A protein surface that mixes greasy side chains with arginines and lysines poses a double problem: a binder must cover the nonpolar atoms without stranding the charges beside them. The site considered here, on the folate-reducing enzyme dihydrofolate reductase, is such a surface, formed by helices and adjoining loops. All structures and outcomes below are computational predictions of how well a model expects the two chains to fit, and none is measured.

Target sequence: MIVSAIAAMSRTGVIGDGVKMPWHLPRDLRRFRDSTMGKPVIMGRRTLESLRGPLPGRLNIALTHSASYRAEGFRIARSIDDAIRIAEEQGGDHGEVMVIGGGVVYQDTAPLWDRLLLTVVEGEFPGGTYFPLAMAKEERWRLVRQEYCAPDSKNAHAHWFLSLERENASHLEAQRFDLSTWLNTQPAPIAG

Starting minibinder, 63 residues: MKEEAKKELEKEFLEYLKEEGILSPETEKELKKYLKDYVEEVPPEDYKLIFLFLVNKFKFKNQ

Three binder helices supply most of the initial contacts. Helix 1 reaches target Arg52, helix 2 runs from target His24 to Arg30, a connecting loop meets target Arg33 and Arg58, and helix 3 lies over the target's Met21, Leu29, Phe32 and Leu55. Every mutation is in the binder. Each variant is made from and compared with the incumbent, the best design up to that point.

## Variant 1

Aspartate 37 to proline, tyrosine 38 to asparagine and leucine 49 to isoleucine together rank far worse, and the model finds no reliable placement for the binder. In the incumbent, binder Asp37 and Tyr38 engage target His24, while binder Leu49 rests among target Leu29, Phe32, Arg33 and Leu55. Proline can disrupt a helix, asparagine offers less surface than tyrosine, and isoleucine branches closer to the backbone than leucine. Any of these could contribute.

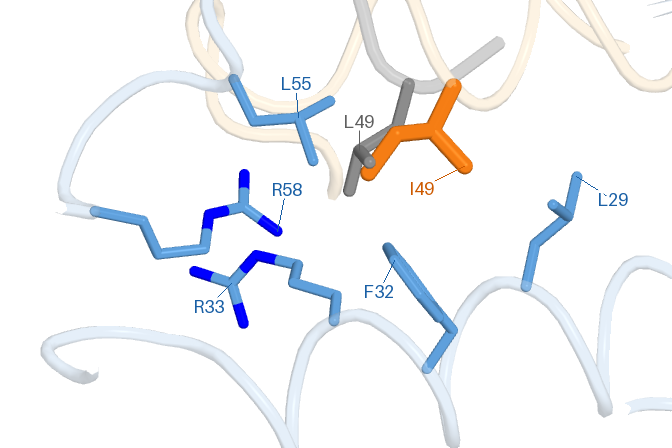
Leucine 49 to isoleucine near target Leu29, Phe32, Arg33 and Leu55, with the old side chain gray, the new one orange and target residues blue. Only one of the repeated predictions is pictured each time, with dashes for its possible hydrogen bonds; a bond that most other predictions lack is treated as absent in the text.

## Variant 2

With valine 42 to phenylalanine, the modelled interface deteriorates. This loop position keeps its contacts with target Leu29 and Arg33 and adds Arg30, but binder Glu41 leaves target Pro26 and binder Pro43 leaves target Arg33. Despite new contacts along helix 3, the ring seems to displace its neighbors without a net return.

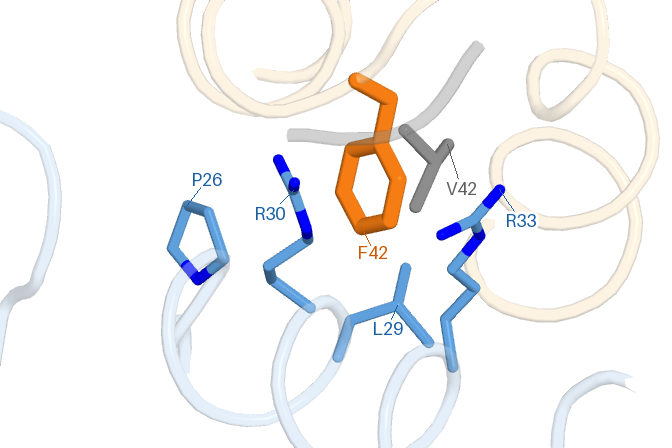
Valine 42 to phenylalanine beside target Leu29, Arg30 and Arg33.

## Variant 3

The predicted effect of tyrosine 34 to valine, lysine 48 to aspartate and lysine 57 to tyrosine is neutral. Binder Asp48 trades a hydrogen bond to the backbone of target Arg52 for a salt bridge with its side chain. Binder Tyr57 settles against target Trp23 and His24, and the smaller Val34 still reaches that histidine. Gains and losses may cancel, and the incumbent stands.

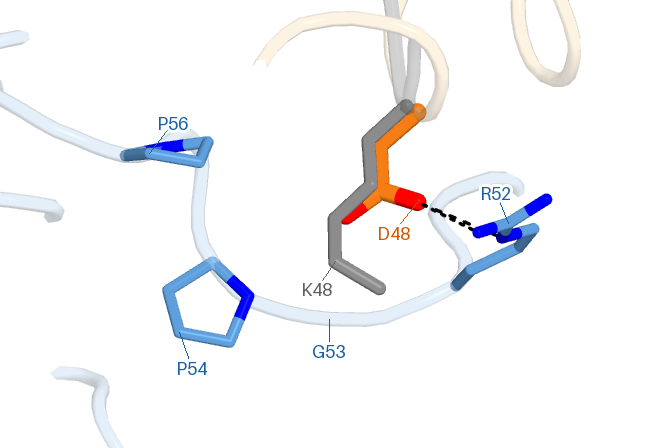
Lysine 48 to aspartate near target Arg52, Gly53 and Pro54.

## Variant 4

Combining tyrosine 34 to threonine, glutamate 41 to aspartate and lysine 57 to tyrosine gives a design that ranks worse. Binder Thr34 still meets target His24, and Tyr57 adds a main-chain hydrogen bond with target Met21. Binder Asp41, one carbon shorter than glutamate, loses target Pro26 and the salt bridge to Arg30. Insufficient reach is a plausible cause, though it is not tested alone.

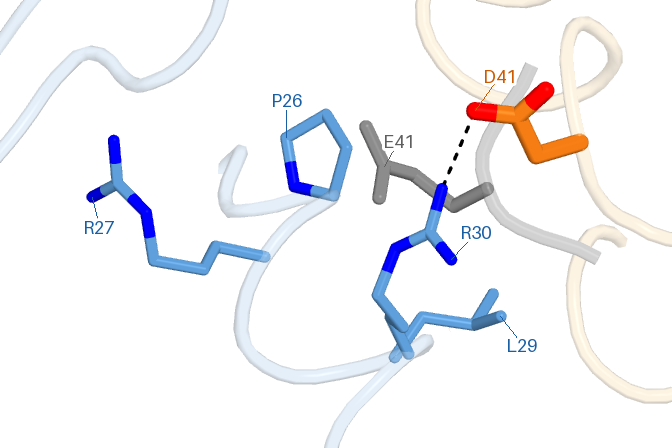
Glutamate 41 to aspartate facing target Pro26 and Arg30.

## Variant 5

For glutamate 41 to lysine, leucine 49 to phenylalanine and leucine 52 to alanine, the predicted effect is strongly negative, with no dependable bound arrangement. Binder Lys41 would put a positive charge beside target Arg30, Phe49 could crowd the space leucine occupies, and Ala52 would withdraw surface from target Leu51. Their shares cannot be separated.

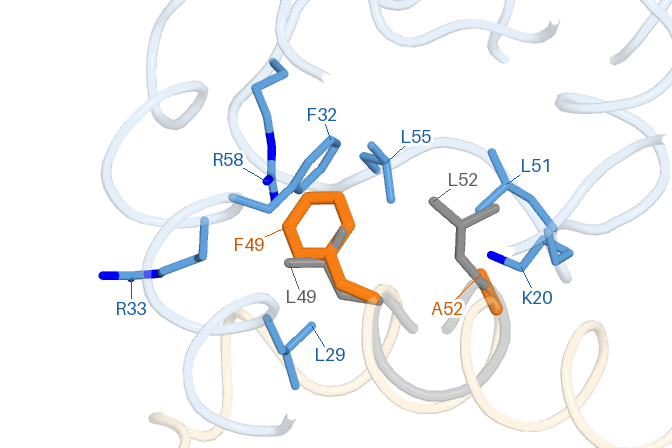
Leucine 49 to phenylalanine and leucine 52 to alanine, overlaid on the earlier pose near target Leu29, Phe32, Leu51 and Leu55.

## Variant 6

Aspartate 37 to valine, glutamate 41 to tyrosine and leucine 49 to valine rank far worse, leaving the binder's position uncertain. The mutations remove the acids that bond to target His24 and Arg30, and shorten the side chain facing target Leu29 and Phe32. Valine also favors helices less than leucine does, so the fold may suffer too.

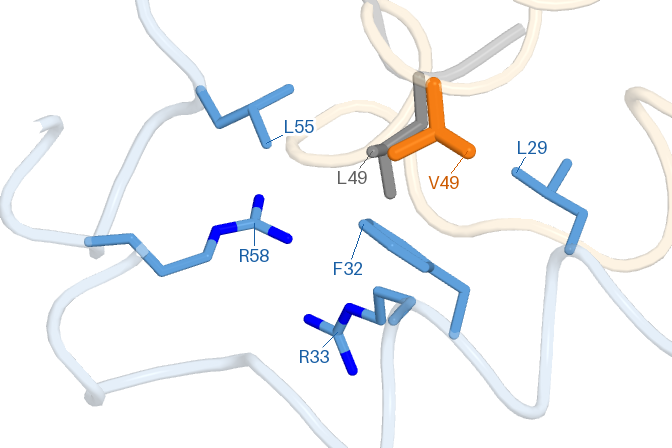
Leucine 49 to valine, overlaid on the earlier pose near target Leu29, Phe32, Arg33 and Leu55.

## Variant 7

On changing lysine 48 to glutamate, lysine 57 to histidine and phenylalanine 60 to tyrosine, the modelled interface improves. Binder Glu48 forms a salt bridge with target Arg52 while hydrogen bonding to the backbone of both Arg52 and Gly53. Binder His57 bonds to the backbone of target Met21 and Trp23, where lysine only grazed the loop. Binder Tyr60 stays against target Pro22 and gains a hydrogen bond to the backbone of Pro126.

Exposed loop backbone offers polar partners that these side chains appear to suit, although no single mutation can be credited. All three are carried forward in the new incumbent.

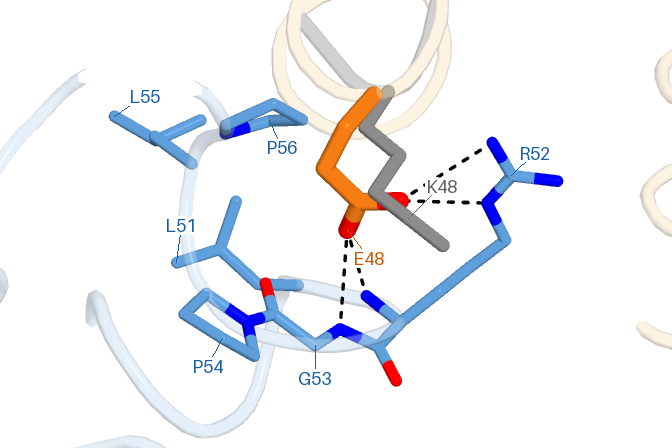
Lysine 48 to glutamate alongside target Leu51, Arg52 and Gly53.

## Variant 8

Valine 42 to phenylalanine, now on this background, leaves the ranking essentially unchanged. The ring exchanges target Arg33 for Arg30, and binder Glu41 and Pro43 lose the same contacts as in variant 2. The contacts do not explain why the cost disappears, but extra bulk helps in neither setting. Valine stays.

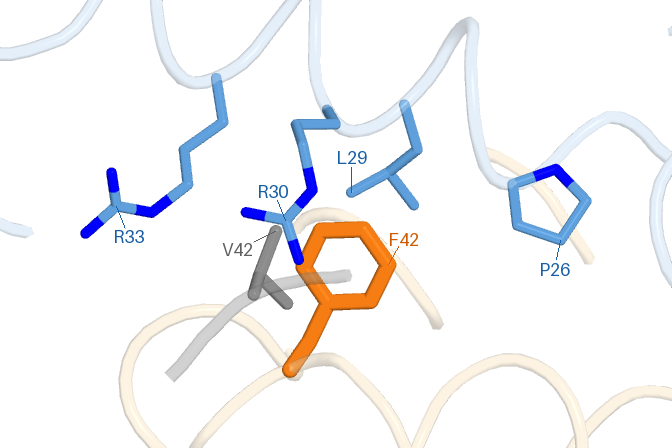
Valine 42 to phenylalanine near target Pro26, Leu29, Arg30 and Arg33.

## Variant 9

Tyrosine 38 to phenylalanine, glutamate 48 to isoleucine and valine 55 to tyrosine have a negative predicted effect. Binder Phe38 cannot hydrogen bond to target His24. Binder Ile48 lies against the target's Arg52 to Pro56 loop but forfeits the salt bridge and backbone bonds, while Tyr55 merely retains target Ser50. Nonpolar contact appears a poor substitute for the lost polar pairings.

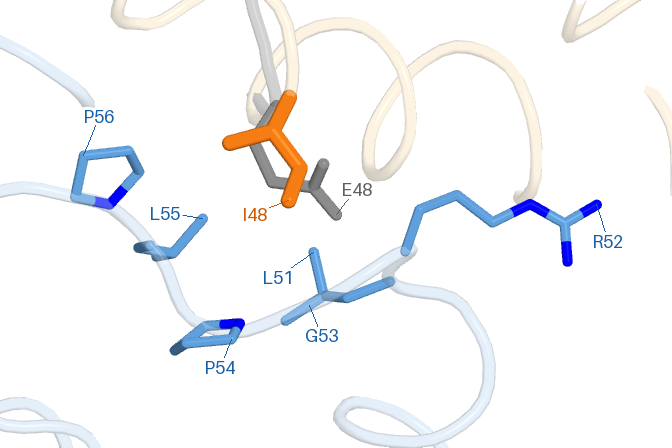
Glutamate 48 to isoleucine against target Arg52, Gly53, Leu55 and Pro56.

## Variant 10

Glutamate 41 to tyrosine, valine 55 to serine and tyrosine 60 to tryptophan rank level with the incumbent and are not kept. Binder Tyr41 gives up the salt bridge to target Arg30 but spreads to Arg27 and Lys154 and hydrogen bonds to Asn155. Binder Ser55 nearly releases target Ser50, and Trp60 touches target Pro126 without the former hydrogen bond. Broader contact may offset these losses, so an acid at position 41 does not seem essential.

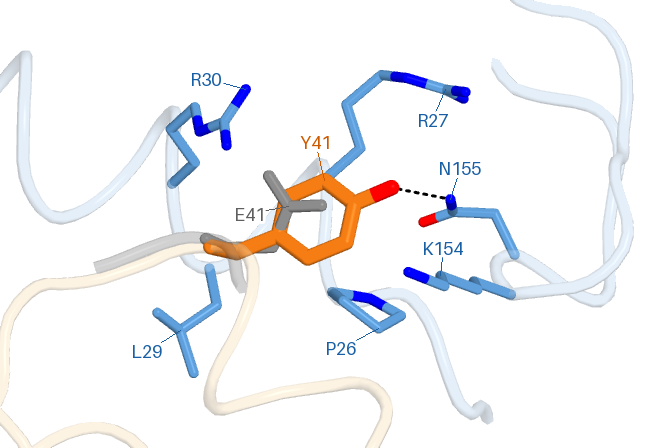
Glutamate 41 to tyrosine among target Pro26, Arg27, Arg30, Lys154 and Asn155.

## Variant 11

After glutamate 45 to glutamine, isoleucine 50 to leucine and phenylalanine 53 to methionine, the modelled interface deteriorates sharply and no trustworthy complex emerges. Binder Glu45 and Ile50 only brush the target in the incumbent, whereas Phe53 sits against target Met21, Leu29 and Phe32. Loss of that rigid ring is the likeliest cause, although the other mutations could disturb the binder itself.

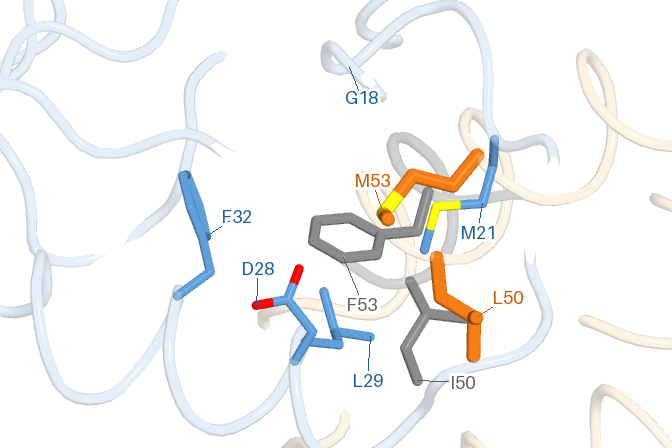
Phenylalanine 53 to methionine and isoleucine 50 to leucine near target Met21, Leu29 and Phe32.

## Variant 12

Tyrosine 34 to glutamine ranks worse. Either side chain touches target His24, but neighboring binder Tyr38 shifts its hydrogen bond from His24 to the backbone of target Leu25, and binder Glu12 loses close contact with target Arg52. Tyrosine may help seat helix 2, though the neutral result of variant 3, which carries valine here, suggests that its loss can be accommodated.

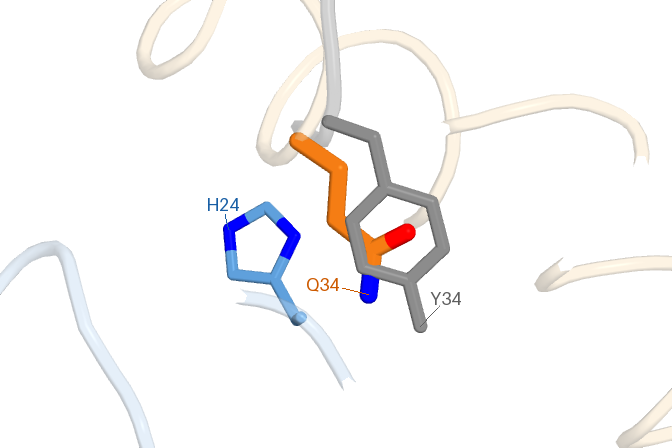
Tyrosine 34 to glutamine next to target His24.

## Variant 13

The predicted effect of phenylalanine 51 to tyrosine is positive. The ring on helix 3 lies against target Arg52 before and after, and the only added contact is between binder Asn56 and target Gly18. A hydroxyl may suit the polar surroundings of the arginine, but no new hydrogen bond appears, so the contacts leave the gain largely unexplained. This variant becomes the incumbent.

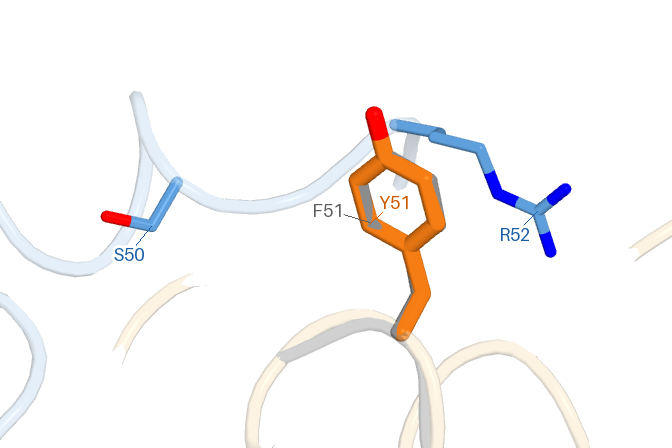
Phenylalanine 51 to tyrosine beside target Ser50 and Arg52.

## Variant 14

Leucine 9 to isoleucine, phenylalanine 53 to lysine and tyrosine 60 to phenylalanine rank far worse. Binder position 9 remains peripheral. Binder Lys53 keeps target Leu29 but loses Met21 and Phe32, while Phe60 abandons target Pro126 and moves toward Gly16 to Lys20, and binder Asn56 loses contacts there. Since the starting design tolerates Phe60, a charge on the nonpolar patch is the stronger suspect.

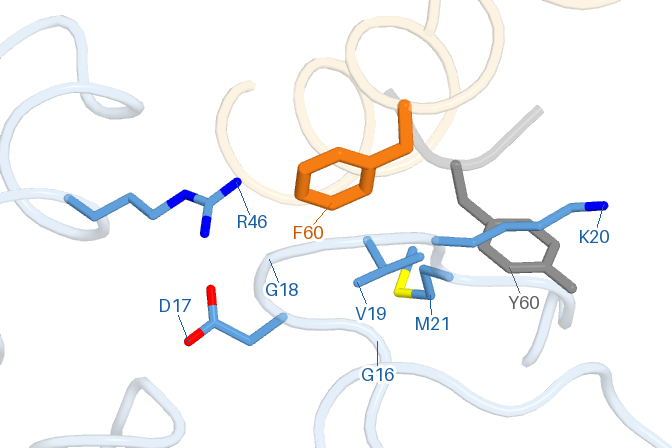
Tyrosine 60 to phenylalanine near target Gly16, Gly18, Val19 and Lys20.

## Variant 15

Leucine 31 to methionine has no appreciable predicted effect. Neither side chain on helix 2 keeps a steady contact with the target, and the two are similar in size and hydrophobicity. The incumbent is retained.

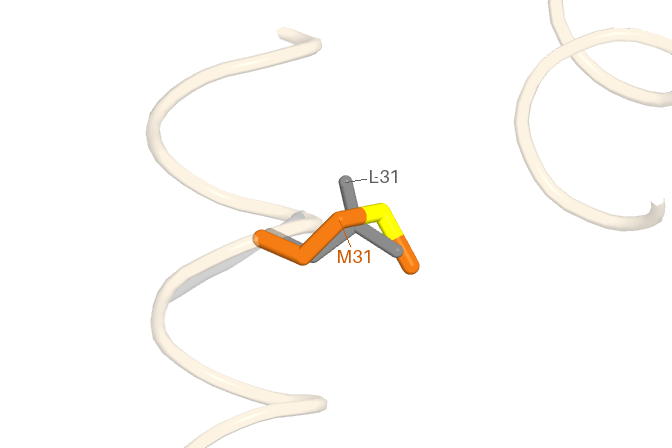
Leucine 31 to methionine, with no target residue near enough to be drawn.

## Variant 16

With lysine 33 to glutamate, tyrosine 34 to glutamine and valine 42 to phenylalanine, the modelled interface deteriorates. Binder position 33 stays clear of the target, Gln34 still touches target His24, and Phe42 again trades target Arg33 for Arg30. Binder Asp37 and Tyr38 both loosen their hold on target His24. The result agrees with the cost of Gln34 alone in variant 12.

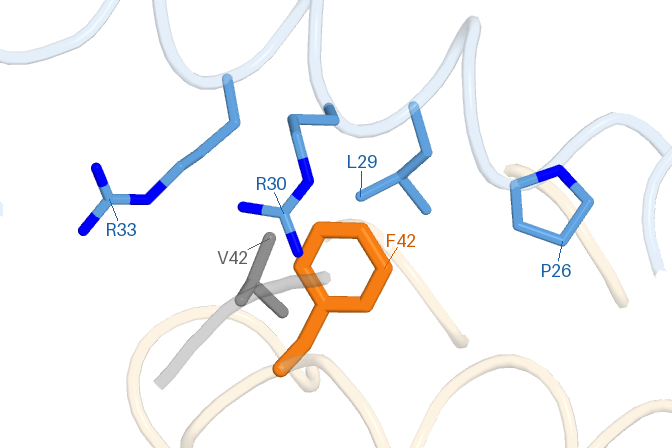
Valine 42 to phenylalanine facing target Leu29, Arg30 and Arg33.

## Variant 17

Aspartate 46 to alanine ranks far worse. In the incumbent, this loop aspartate forms salt bridges with target Arg33 and Arg58. Alanine still touches Arg33 but can pair with neither charge. Because the mutation stands alone, it directly shows the aspartate's importance in the model, probably as an anchor between the arginines.

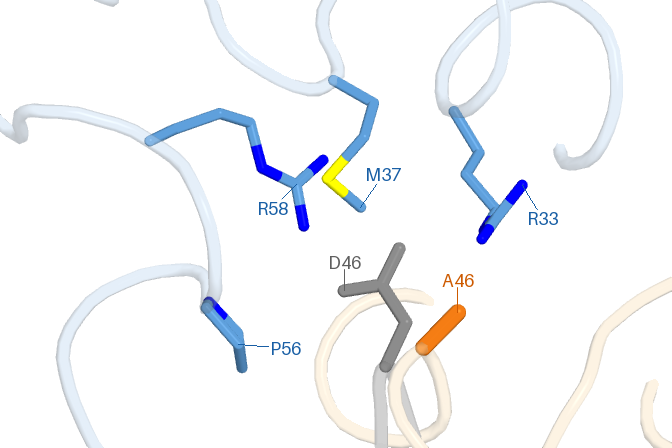
Aspartate 46 to alanine near target Arg33 and Arg58.

## Variant 18

Glutamate 40 to tryptophan, aspartate 46 to glutamate and leucine 49 to alanine have a strongly negative predicted effect, and the model cannot place the binder with confidence. Binder Trp40 removes the acid paired with target Lys154, Glu46 keeps its charge but lengthens the reach toward target Arg33 and Arg58, and Ala49 would leave a gap beside target Leu29 and Phe32. Whether Glu46 alone is tolerated remains open.

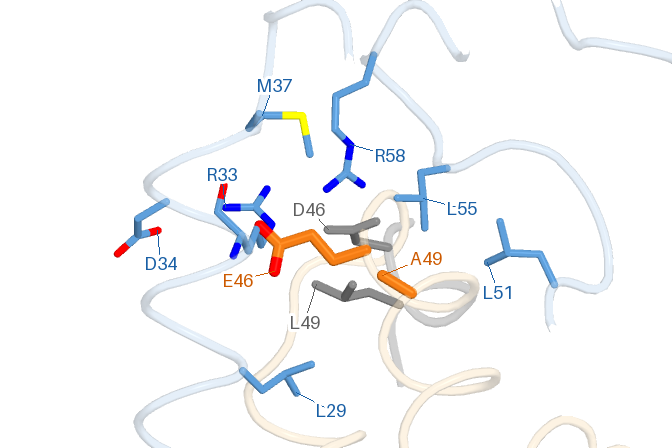
Leucine 49 to alanine and aspartate 46 to glutamate, overlaid on the earlier pose near target Leu29, Arg33, Leu55 and Arg58.

## The final design and the target's preferences

The best design overall is variant 13, which ranks far better than the start and has a confidently predicted interface. It carries lysine 48 to glutamate, phenylalanine 51 to tyrosine, lysine 57 to histidine and phenylalanine 60 to tyrosine, all on helix 3.

Final sequence: MKEEAKKELEKEFLEYLKEEGILSPETEKELKKYLKDYVEEVPPEDYELIYLFLVNHFKYKNQ

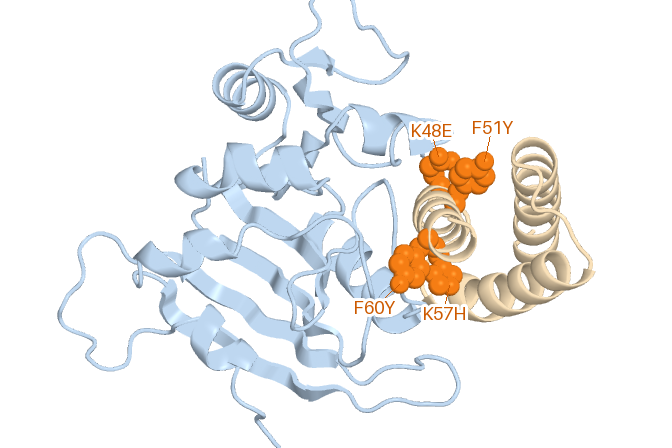
The final complex, with the target pale blue, the binder pale orange and side chains that differ from the start as orange spheres.

The predictions favor a nonpolar center, with binder Leu49 and Phe53 covering the patch around target Leu29 and Phe32. Every variant altering either ranks far worse, although always in company with other mutations. The clearest individual requirement is binder Asp46, paired with target Arg33 and Arg58.

Around this center, the model prefers side chains that combine close contact with polar character. Binder Glu48 and Tyr51 suit target Arg52, while binder His57 and Tyr60 hydrogen bond to the backbone of target Met21, Trp23 and Pro126; of these, only Tyr51 is shown to help on its own. Binder Tyr34, Asp37 and Tyr38 are best left around target His24, and position 41 appears to need a side chain long enough to reach target Arg30.

The predictions argue against removing the charge at binder position 46, reshaping or charging the nonpolar center, placing glutamine at 34, or exchanging the rim's polar bonds for purely nonpolar contact. A larger residue at 42 brings no predicted benefit.